The target is a ubiquitin-like domain-containing protein from Actinomycetes.

Target sequence: MSNAPDQQSEPGKPDQPGSTLEVTVLSPRHPDPVPFSFPNAMTVGEAAQIVADAFGYAPGTPTFKNAAGEVLDRGKPLRGEHVRDGDVLEFVDVGGGV

Starting antibody Fv, numbered sequentially along each chain: VH: QVQLQESGPGLVKPSETLSLTCTVSGGSVSSRDYSWGWIRQPPGKGLEWIGSIDYSGRTSYNPSLKSRVTISVDTSKNQFSLKMNSMTAADTAVYYCARRPRGSRGSPGDVPSSAFYYWGQGTLVTVSS VL: QSALTQPPSVSGAPGQRVAISCTGSSANIGAVISVHWYQQLPRTAPKLLIYGNSKRPSGVPDRFSGSQSGTSASLVITGLQPEDEADYFCQSYDISRDRQVFGTGTKVTVL

Co-folded model of the target and the binder:
């Protein structure tokens, strides 16, 4: 059995349980910050879409801003944008939530 | 090291207003990094979130209690408070104050998540005539 | 309905494995919103045991583990010890009701 990042996981067995990034999302639509546990390999765009769906935003191309105010690249994994456990991300509703 | 301490009356008459205060030491109620909450537990029962307040004074309340709950902050005393109107015997519970980070790591010994890591010891409030 | 559902009690002998389920909905656990777990010893405040579904705060033994799948979460205690006898609560956020929600609680009894 290998936990290496290659694609050699056994058929029919789940990936490692609990491999998630703990991210707190800020949104103008909800009074409390909301914690999400995104799967570790998830892209920024996929995570932002989960948040958009949960918060009831119309279809669009959502993303996040990090604490430094930088807009994250939807095409990259959260890890590839250097998102770490405990990061606070601001939800950005681009093109759908006007 | 942050510490939270509840204070207020242990006995309240039916229909009266409960007033509890949480005194914070080792941290600041005006910190942008935290949300401050009230949670209660009837004897032998589970936990119920009452509401929370953040650094900007923005509140969030359990909808089942919202009509009779007010949470406020006194930055000069480093406290936040709970008022609950129209108390009944069903409101008899241990009342806790707790801190929840916005997800930042804040102080050493906190967790990198919006979870209630620091709790007060709790105070029993009995509603009895 | 505003609570996450847990079994009222589970029991095991010392050294055994017990599991506690926490059943939510698409408005909380099923929306990928984090699940936290608290241990409450008699007459004490709750203690954070697991955050972010599966992560342990410093000082929590690795015999405590958590997981999430679909609309449910699970806390597992392996190598059960007498001091694990306590009440356990899950907690999440319900987006449709804008509220923190706790589970109904599970008493763990060590036989």
């Amino acid at each position: 059995m290998s936990n290496a990042p290659d694609q050699q996981s056994e058929p029919g067995k789940p990936d490692q349980p609990g491999s998630t990034l703990e991210v707190t999302v800020l949104s103008p639509r909800h009074p409390d910050p909301v914690p999400f546990s995104f799967p570790n390999a998830m892209t920024v765009g996929e995570a932002a879409q989960i948040v958009a769906d949960a918060f009831g935003y119309a279809p669009g191309t959502p993303t996040f801003k990090n604490a430094a105010g930088e807009v994250l690249d939807r095409g990259k994994p959260l890890r590839g944008e250097h998102v770490r456990d405990g990061d606070v991300l601001e939800f950005v509703d681009v093109g759908g939530g006007v | 090291q942050v510490q939270l301490q509840e204070s207020g009356p242990g006995l309240v008459k039916p229909s009266e207003t409960l007033s509890l205060t949480c005194t914070v030491s080792g941290g600041s109620v005006s910190s942008r990094d935290y949300s401050w909450g009230w949670i209660r537990q009837p004897p032998g029962k589970g936990l119920e979130w009452i509401g929370s307040i953040d650094y900007s004074g923005r509140t969030s309340y359990n909808p089942s209690l919202k009509s009779r709950v007010t949470i406020s902050v006194d930055t000069s005393k480093n406290q936040f408070s709970l008022k609950m109107n129209s108390m009944t015997a069903a409101d008899t519970a241990v009342y806790y104050c707790a801190r929840r980070p916005r997800g930042s790591r804040g102080s050493p010994g906190d967790v990198p998540s919006s979870a209630f890591y620091y709790w007060g010891q709790g105070t029993l409030v009995t509603v009895s005539s | 309905q505003s609570a996450l559902t847990q079994p009222p009690s589970v029991s095991g002998a010392p050294g055994q494995r017990v599991a506690i389920s926490c059943t939510g909905s698409s408005a909380n656990i099923g929306a990928v919103i984090s699940v936290h777990w608290y241990q409450q010893l008699p007459r004490t405040a709750p203690k954070l045991l697991i955050y972010g579904n599966s992560k342990r705060p410093s000082g929590v033994p690795d015999r405590f583990s958590g997981s999430q799948s679909g609309t449910s979460a699970s806390l597992v205690i392996t190598g059960l010890q007498p001091e694990d006898e306590a009440d356990y609560f899950c907690q999440s956020y319900d987006i449709s009701r804008d509220r923190q929600v706790f589970g109904t609680g599970t008493k763990v009894t060590v036989l």

All structures and outcomes here are computed predictions, and none is confirmed by experiment.

## VH Pro112

True or false: VH P112N is predicted to bind less tightly than its parent, the starting design.

True, by a wide margin. In CDR-H3, Pro112 rests against the target's Asp85 and shares a backbone hydrogen bond with Gly86. The mutant has no reliable pose, perhaps because proline's ring holds the loop in shape.

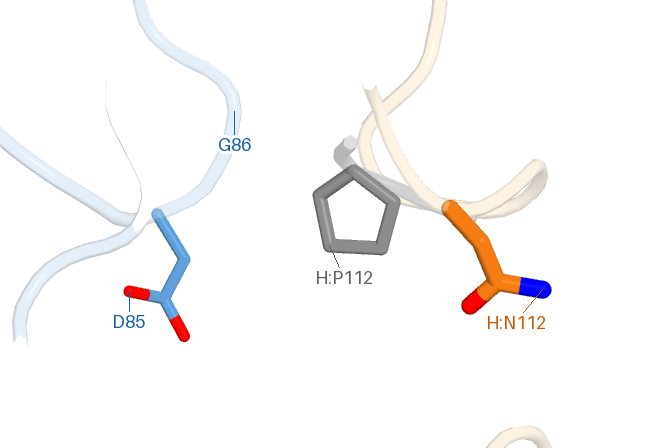
VH P112N on the parent's pose near target Asp85 and Gly86, with the old side chain gray, the new orange and target residues blue. Throughout, dashed lines are the polar contacts of just the one model drawn; the text counts only contacts that most of the models share.

## VL Ser54

I can only afford mutants predicted to improve binding. Does VL S54D qualify?

No, predicted binding falls sharply. Ser54 in CDR-L2 only grazes the target's Gly18 and Thr20, which does little to explain why the mutant cannot be placed with confidence.

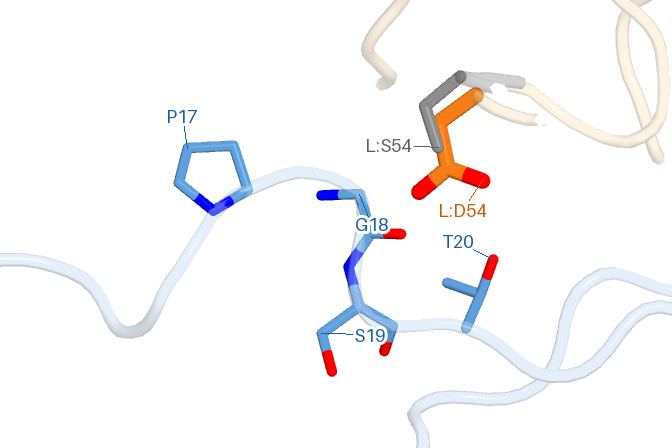
VL S54D on the parent's pose, with target Pro17 through Thr20.

## VL His36

Is VL H36R likely to harm binding?

No, it is predicted to help. His36 in CDR-L1 only brushes the target's Glu22 and Pro35, whereas arginine forms a salt bridge with Glu22 and lies against Pro35. Its reach and positive charge probably suit this acidic spot. VL Ser34 and Gly52 also gain contacts with Glu22. This mutant becomes the parent.

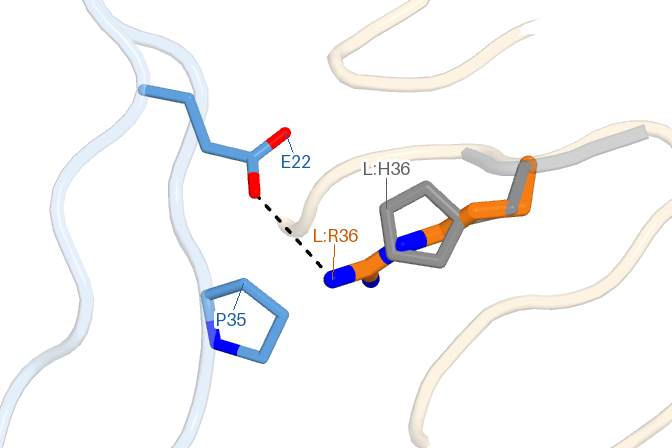
VL H36R near target Glu22 and Pro35, with the old binder laid onto the new pose.

## VL Ser34

Does VL S34Q make a better binder?

No, a far worse one is predicted. Ser34 in CDR-L1 hydrogen-bonds to the target's Glu22 and Ser37 and pairs backbone to backbone with Pro35. Glutamine gives no dependable pose. Although polar, it may be too long for such close quarters.

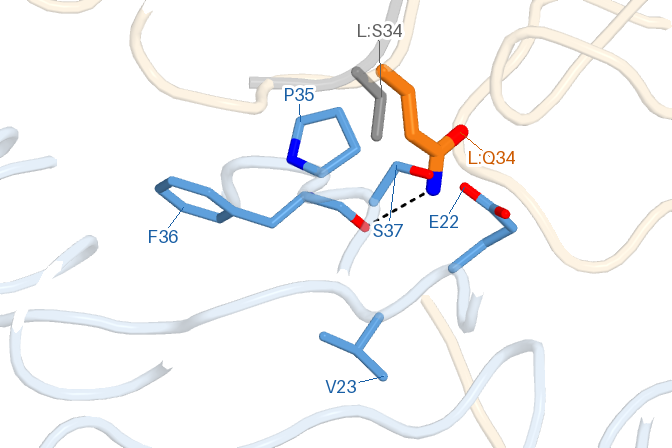
VL S34Q with target Glu22, Val23 and Pro35 through Ser37.

## VL Ser34 again

True or false: VL S34I changes predicted binding very little.

False, it deteriorates greatly, and no convincing complex emerges. Isoleucine adds bulk and lacks the hydroxyl that serine offers the target's Glu22 and Ser37. Either difference could matter.

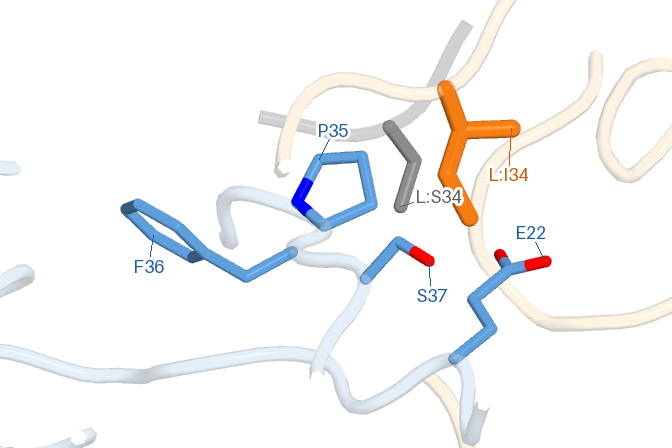
VL S34I with target Glu22 and Pro35 through Ser37.

## VH Tyr117, VL Gly52 and Ser58

How would VH Y117T + VL G52N + VL S58H change engagement with the target?

It greatly weakens predicted engagement. In CDR-L2, Asn52 trades glycine's backbone hydrogen bond to the target's Glu22 for packing there and a bond to Ser37. The pose moves, and VL Ser34 loses its bond to the target's Ser37 backbone. The other two positions make no lasting contact before or after. Crowding at VL 52 is plausible, but no substitution is isolated.

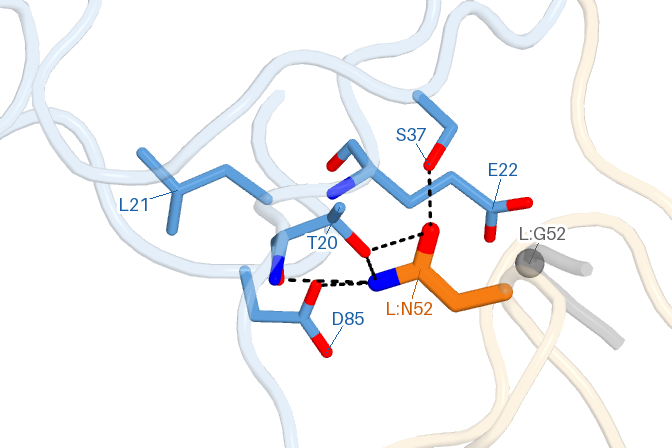
VL G52N with target Thr20, Leu21, Glu22, Ser37 and Asp85.

## Back to VL Ser34

True or false: VL S34L is predicted to bind less tightly than the parent.

True, much less, and its pose is uncertain. Like isoleucine, leucine cannot replace serine's side-chain hydrogen bonds to the target's Glu22 and Ser37, and its size may obstruct the backbone pairing.

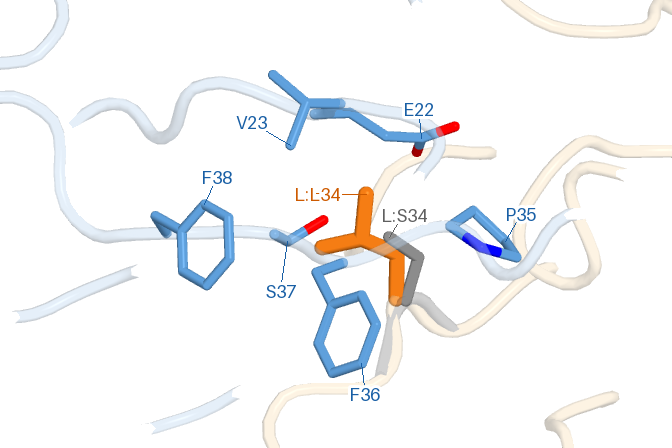
VL S34L on the parent's pose, with target Glu22, Val23 and Pro35 through Phe38.

## VL Ile33

If I pay only for predicted gains in binding, does VL I33Y qualify?

No, predicted binding drops steeply. Ile33 in CDR-L1 nestles against Val34 and Phe36 on a target strand. Tyrosine yields no trustworthy pose, suggesting that its large ring and hydroxyl fit this hydrophobic patch poorly.

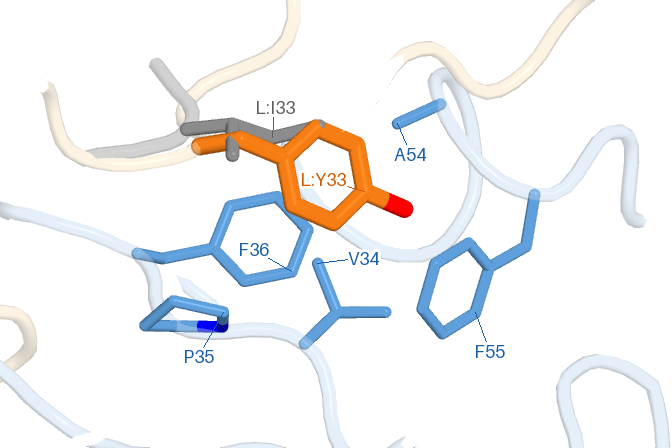
VL I33Y on the parent's pose, with target Val34 through Phe36, Ala54 and Phe55.

## VL Ser58

Is VL S58T expected to harm binding?

No, it is likely neutral. Ser58 in CDR-L2 has no persistent target contact. Threonine adds a hydrogen bond to the backbone of the target's Gln7, but a bond so near the possibly flexible N-terminus may be worth little. The parent stays.

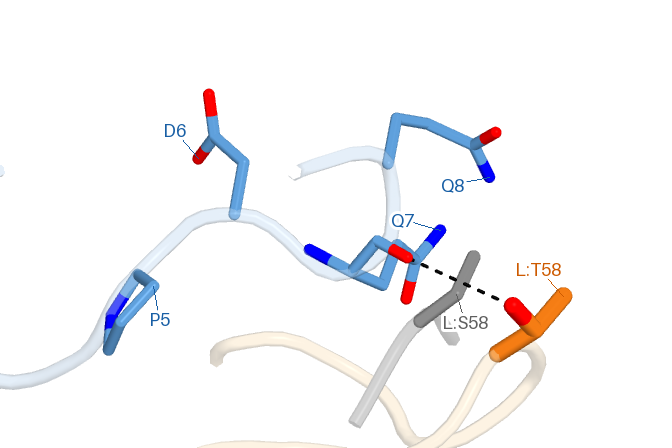
VL S58T with target Pro5 through Gln8.

## VL Ser34 revisited

Does VL S34T make a better binder?

No, predicted binding is about the same, so serine stays. Threonine keeps the hydrogen bond to the target's Glu22 and the backbone pairing with Pro35, but packs against Ser37 instead of bonding to it. The pose adjusts, with gains and losses elsewhere. Set beside glutamine, isoleucine and leucine, this suggests that the position needs a small side chain with a hydroxyl.

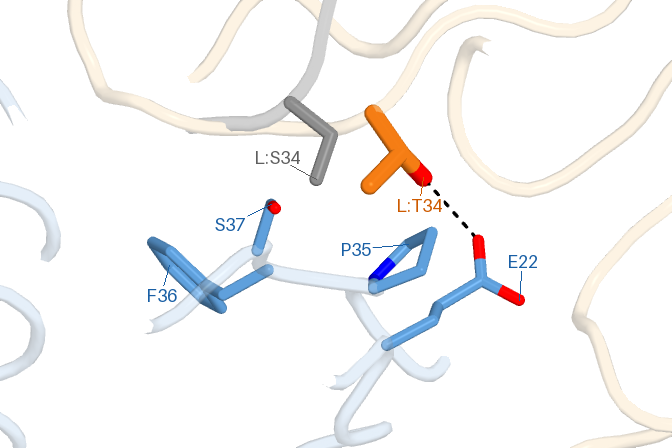
VL S34T with target Glu22 and Pro35 through Ser37.

## VH Gly103

True or false: VH G103T changes predicted binding very little.

False, it declines. Gly103 in CDR-H3 skims the target's Thr24, Gly86 and Val88, while threonine skims only Val88. The pose shifts: VH Ser104 gains a hydrogen bond to the target's Val88 backbone, but VH Ser113 and VL Ser34 lose contacts with Glu22. The loop may need glycine's flexibility.

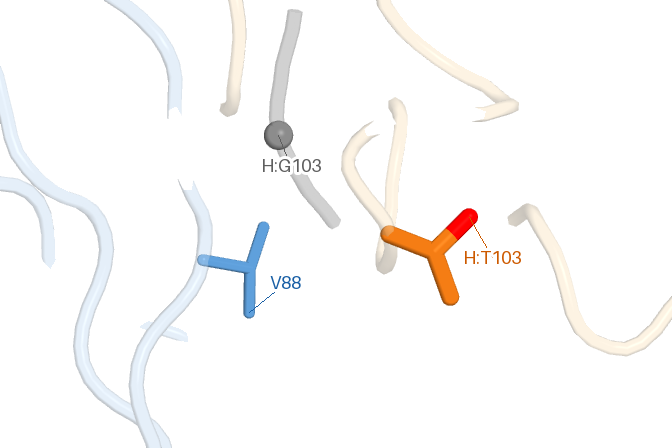
VH G103T near target Val88, with the old binder laid onto the new pose.

## VL Tyr93

How would VL Y93W change engagement with the target?

It weakens predicted engagement considerably. Tyr93 in CDR-L3 leans on the target's Val34. Tryptophan keeps that contact and also reaches Asp32, so the contacts do not explain the loss. Touching more of the target is no guarantee of a gain.

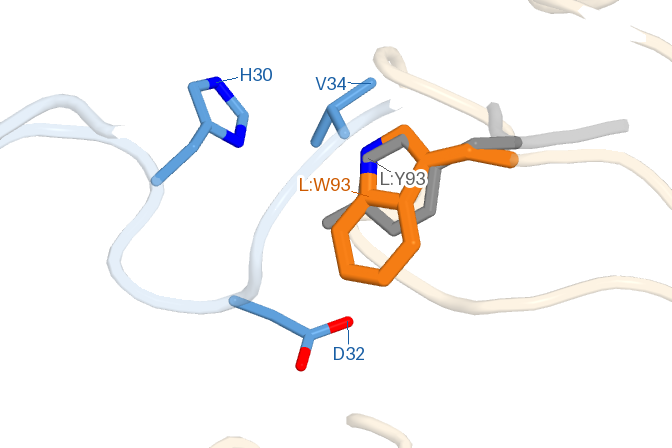
VL Y93W with target His30, Asp32 and Val34.

## VH Ser114, VL Ser58 and Ile95

True or false: VH S114E + VL S58F + VL I95S is predicted to bind less tightly than the parent.

True, far less, with no credible pose. Glutamate at VH 114 could repel the target's nearby Glu22, and serine at VL 95 gives up the bulk that sits against the target's His30, Ala54 and Phe55. VL Ser58 has no regular contact to lose. The substitutions' separate effects are unknown.

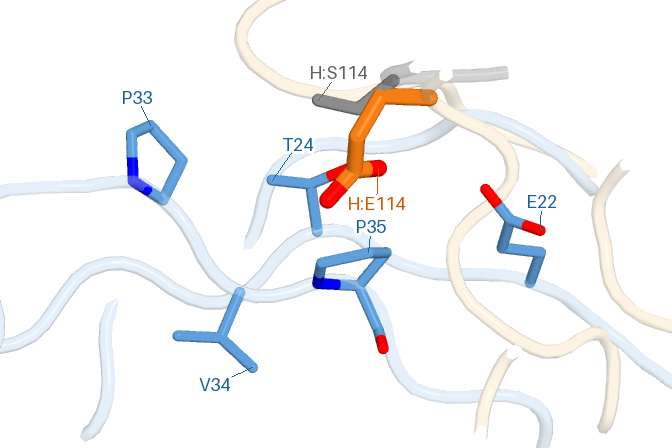
VH S114E on the parent's pose, with target Glu22, Thr24 and Pro33 through Pro35.

## VL Ser54 again

My budget covers only predicted improvements. Does VL S54D qualify on the current parent?

Yes, predicted binding rises. Here Ser54 makes no sustained contact, while aspartate lightly touches the target's Ser19 and Thr20, and VL Lys55 gains a hydrogen bond to Thr20. The earlier parent, where this substitution fared badly, differs only in having histidine at VL 36, so the effect appears to depend on context. This mutant becomes the parent.

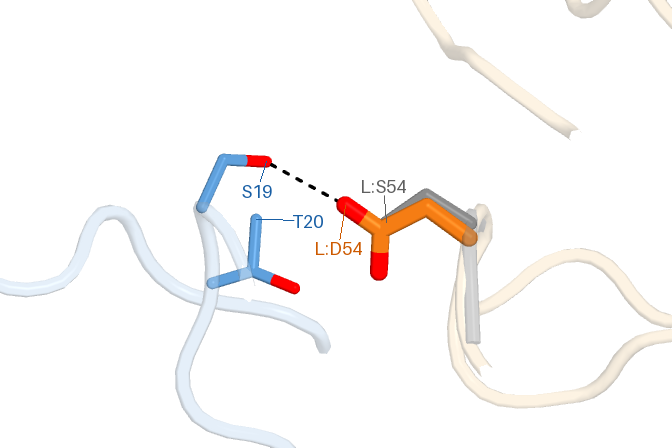
VL S54D with target Ser19 and Thr20.

## VL Ile95

Is VL I95L likely to harm binding?

Yes, it is predicted to. Both side chains at this CDR-L3 position contact the target's His30, Ala54 and Phe55, but the pose moves. The contacts give no clear cause, though isoleucine's branching may fit better.

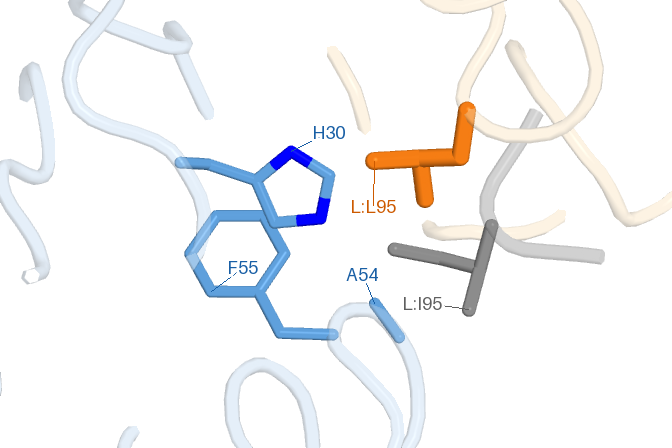
VL I95L with target His30, Ala54 and Phe55.

## VH Ser60 and Asp110, VL Val32

Does VH S60Y + VH D110E + VL V32G make a better binder?

Yes, it is predicted to, and it becomes the parent. VH Tyr60 in CDR-H2 sits against the target's Asp32 as serine does, and VH 110 stays out of regular contact. VL Gly32 gives up valine's packing on the target's Phe38 and Ile50 but keeps the backbone bond to Ser37. The pose shifts, taking VH Arg105 away from the target's like-charged Arg84. That relief may help, but no single substitution can be credited.

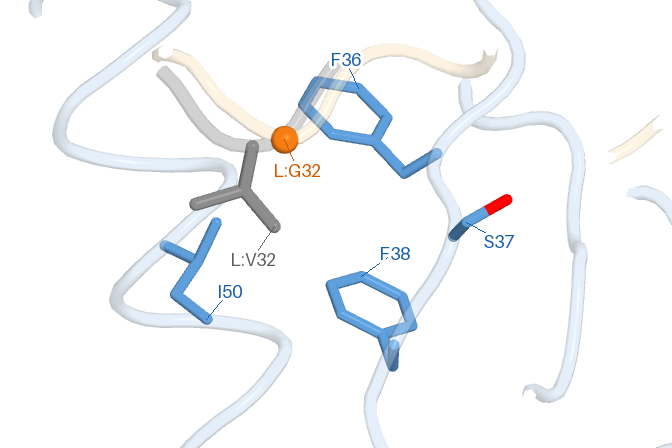
VL V32G with target Phe36 through Phe38 and Ile50.

## VH Arg58, VL Lys55 and Ile95

True or false: VH R58L + VL K55N + VL I95S changes predicted binding very little.

False, it worsens greatly, and the pose is unresolved. In the parent, VH Arg58 rests on the target's Pro31, VL Lys55 forms a salt bridge with Asp85, and VL Ile95 meets His30 and Phe55. Losing lysine's charge or isoleucine's bulk could be costly, but their shares cannot be separated.

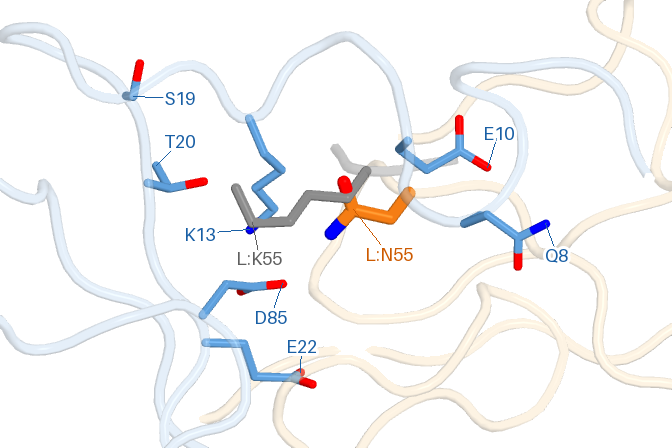
VL K55N with target Gln8, Glu10, Lys13, Ser19, Thr20, Glu22 and Asp85.

## VH Glu110

How would VH E110Y change engagement with the target?

It weakens predicted engagement. Glu110 in CDR-H3 has no stable contact, and tyrosine only brushes the target's Val88. As the pose moves, VH Arg99 gains a salt bridge to the target's Asp6, but VH Arg58 loses Pro31 and VH Arg102 loses Thr24 and Pro33. Those losses probably outweigh the gains.

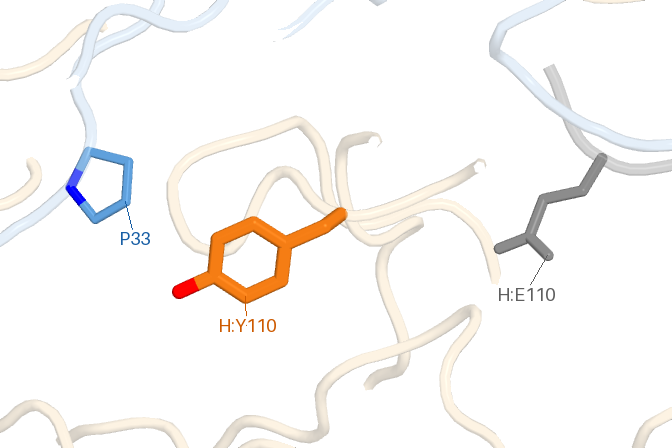
VH E110Y with target Pro33, the old binder laid onto the new pose.

## What does this target want?

The best design carries VH S60Y + D110E and VL V32G + H36R + S54D. It has a confidently modelled interface and is predicted to bind far better than the start.

Final sequence: VH: QVQLQESGPGLVKPSETLSLTCTVSGGSVSSRDYSWGWIRQPPGKGLEWIGSIDYSGRTYYNPSLKSRVTISVDTSKNQFSLKMNSMTAADTAVYYCARRPRGSRGSPGEVPSSAFYYWGQGTLVTVSS VL: QSALTQPPSVSGAPGQRVAISCTGSSANIGAGISVRWYQQLPRTAPKLLIYGNDKRPSGVPDRFSGSQSGTSASLVITGLQPEDEADYFCQSYDISRDRQVFGTGTKVTVL

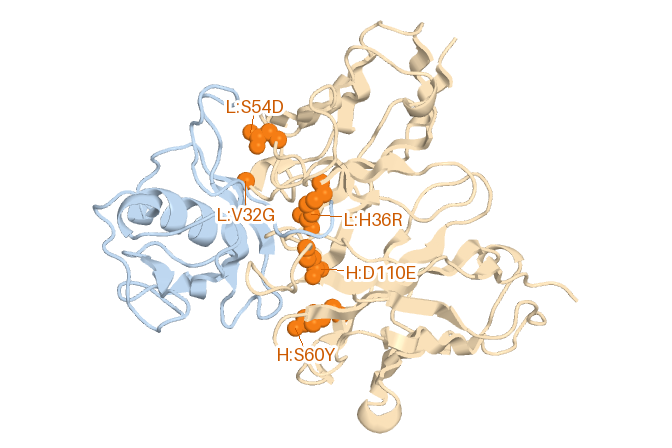
The final complex, with the target pale blue, the binder pale orange and side chains that differ from the start as orange spheres.

The predictions favor a CDR-L1 that lies closely along the target's Val34 to Ser37 strand. That means a backbone bond from VL 32, a compact hydrophobic residue at VL 33, and serine or threonine at VL 34. Arginine is preferred to histidine at VL 36, although its salt bridge is absent from the final model.

Around this core, they favor positive charges facing the target's acids: VH Arg100 at Asp32 and VL Lys55 at Asp85. VL Tyr93 and Ile95 cover the target's Val34, His30 and Phe55, and VL Asp54, helpful with Arg36 present, bonds to Thr20. CDR-H3 fares best keeping Gly103 and Pro112, with backbone bonds to the target's Gly86.

The predictions argue against larger rings at VL 33 and 93, glutamine or bulky aliphatic residues at VL 34, leucine at VL 95 and tyrosine at VH 110.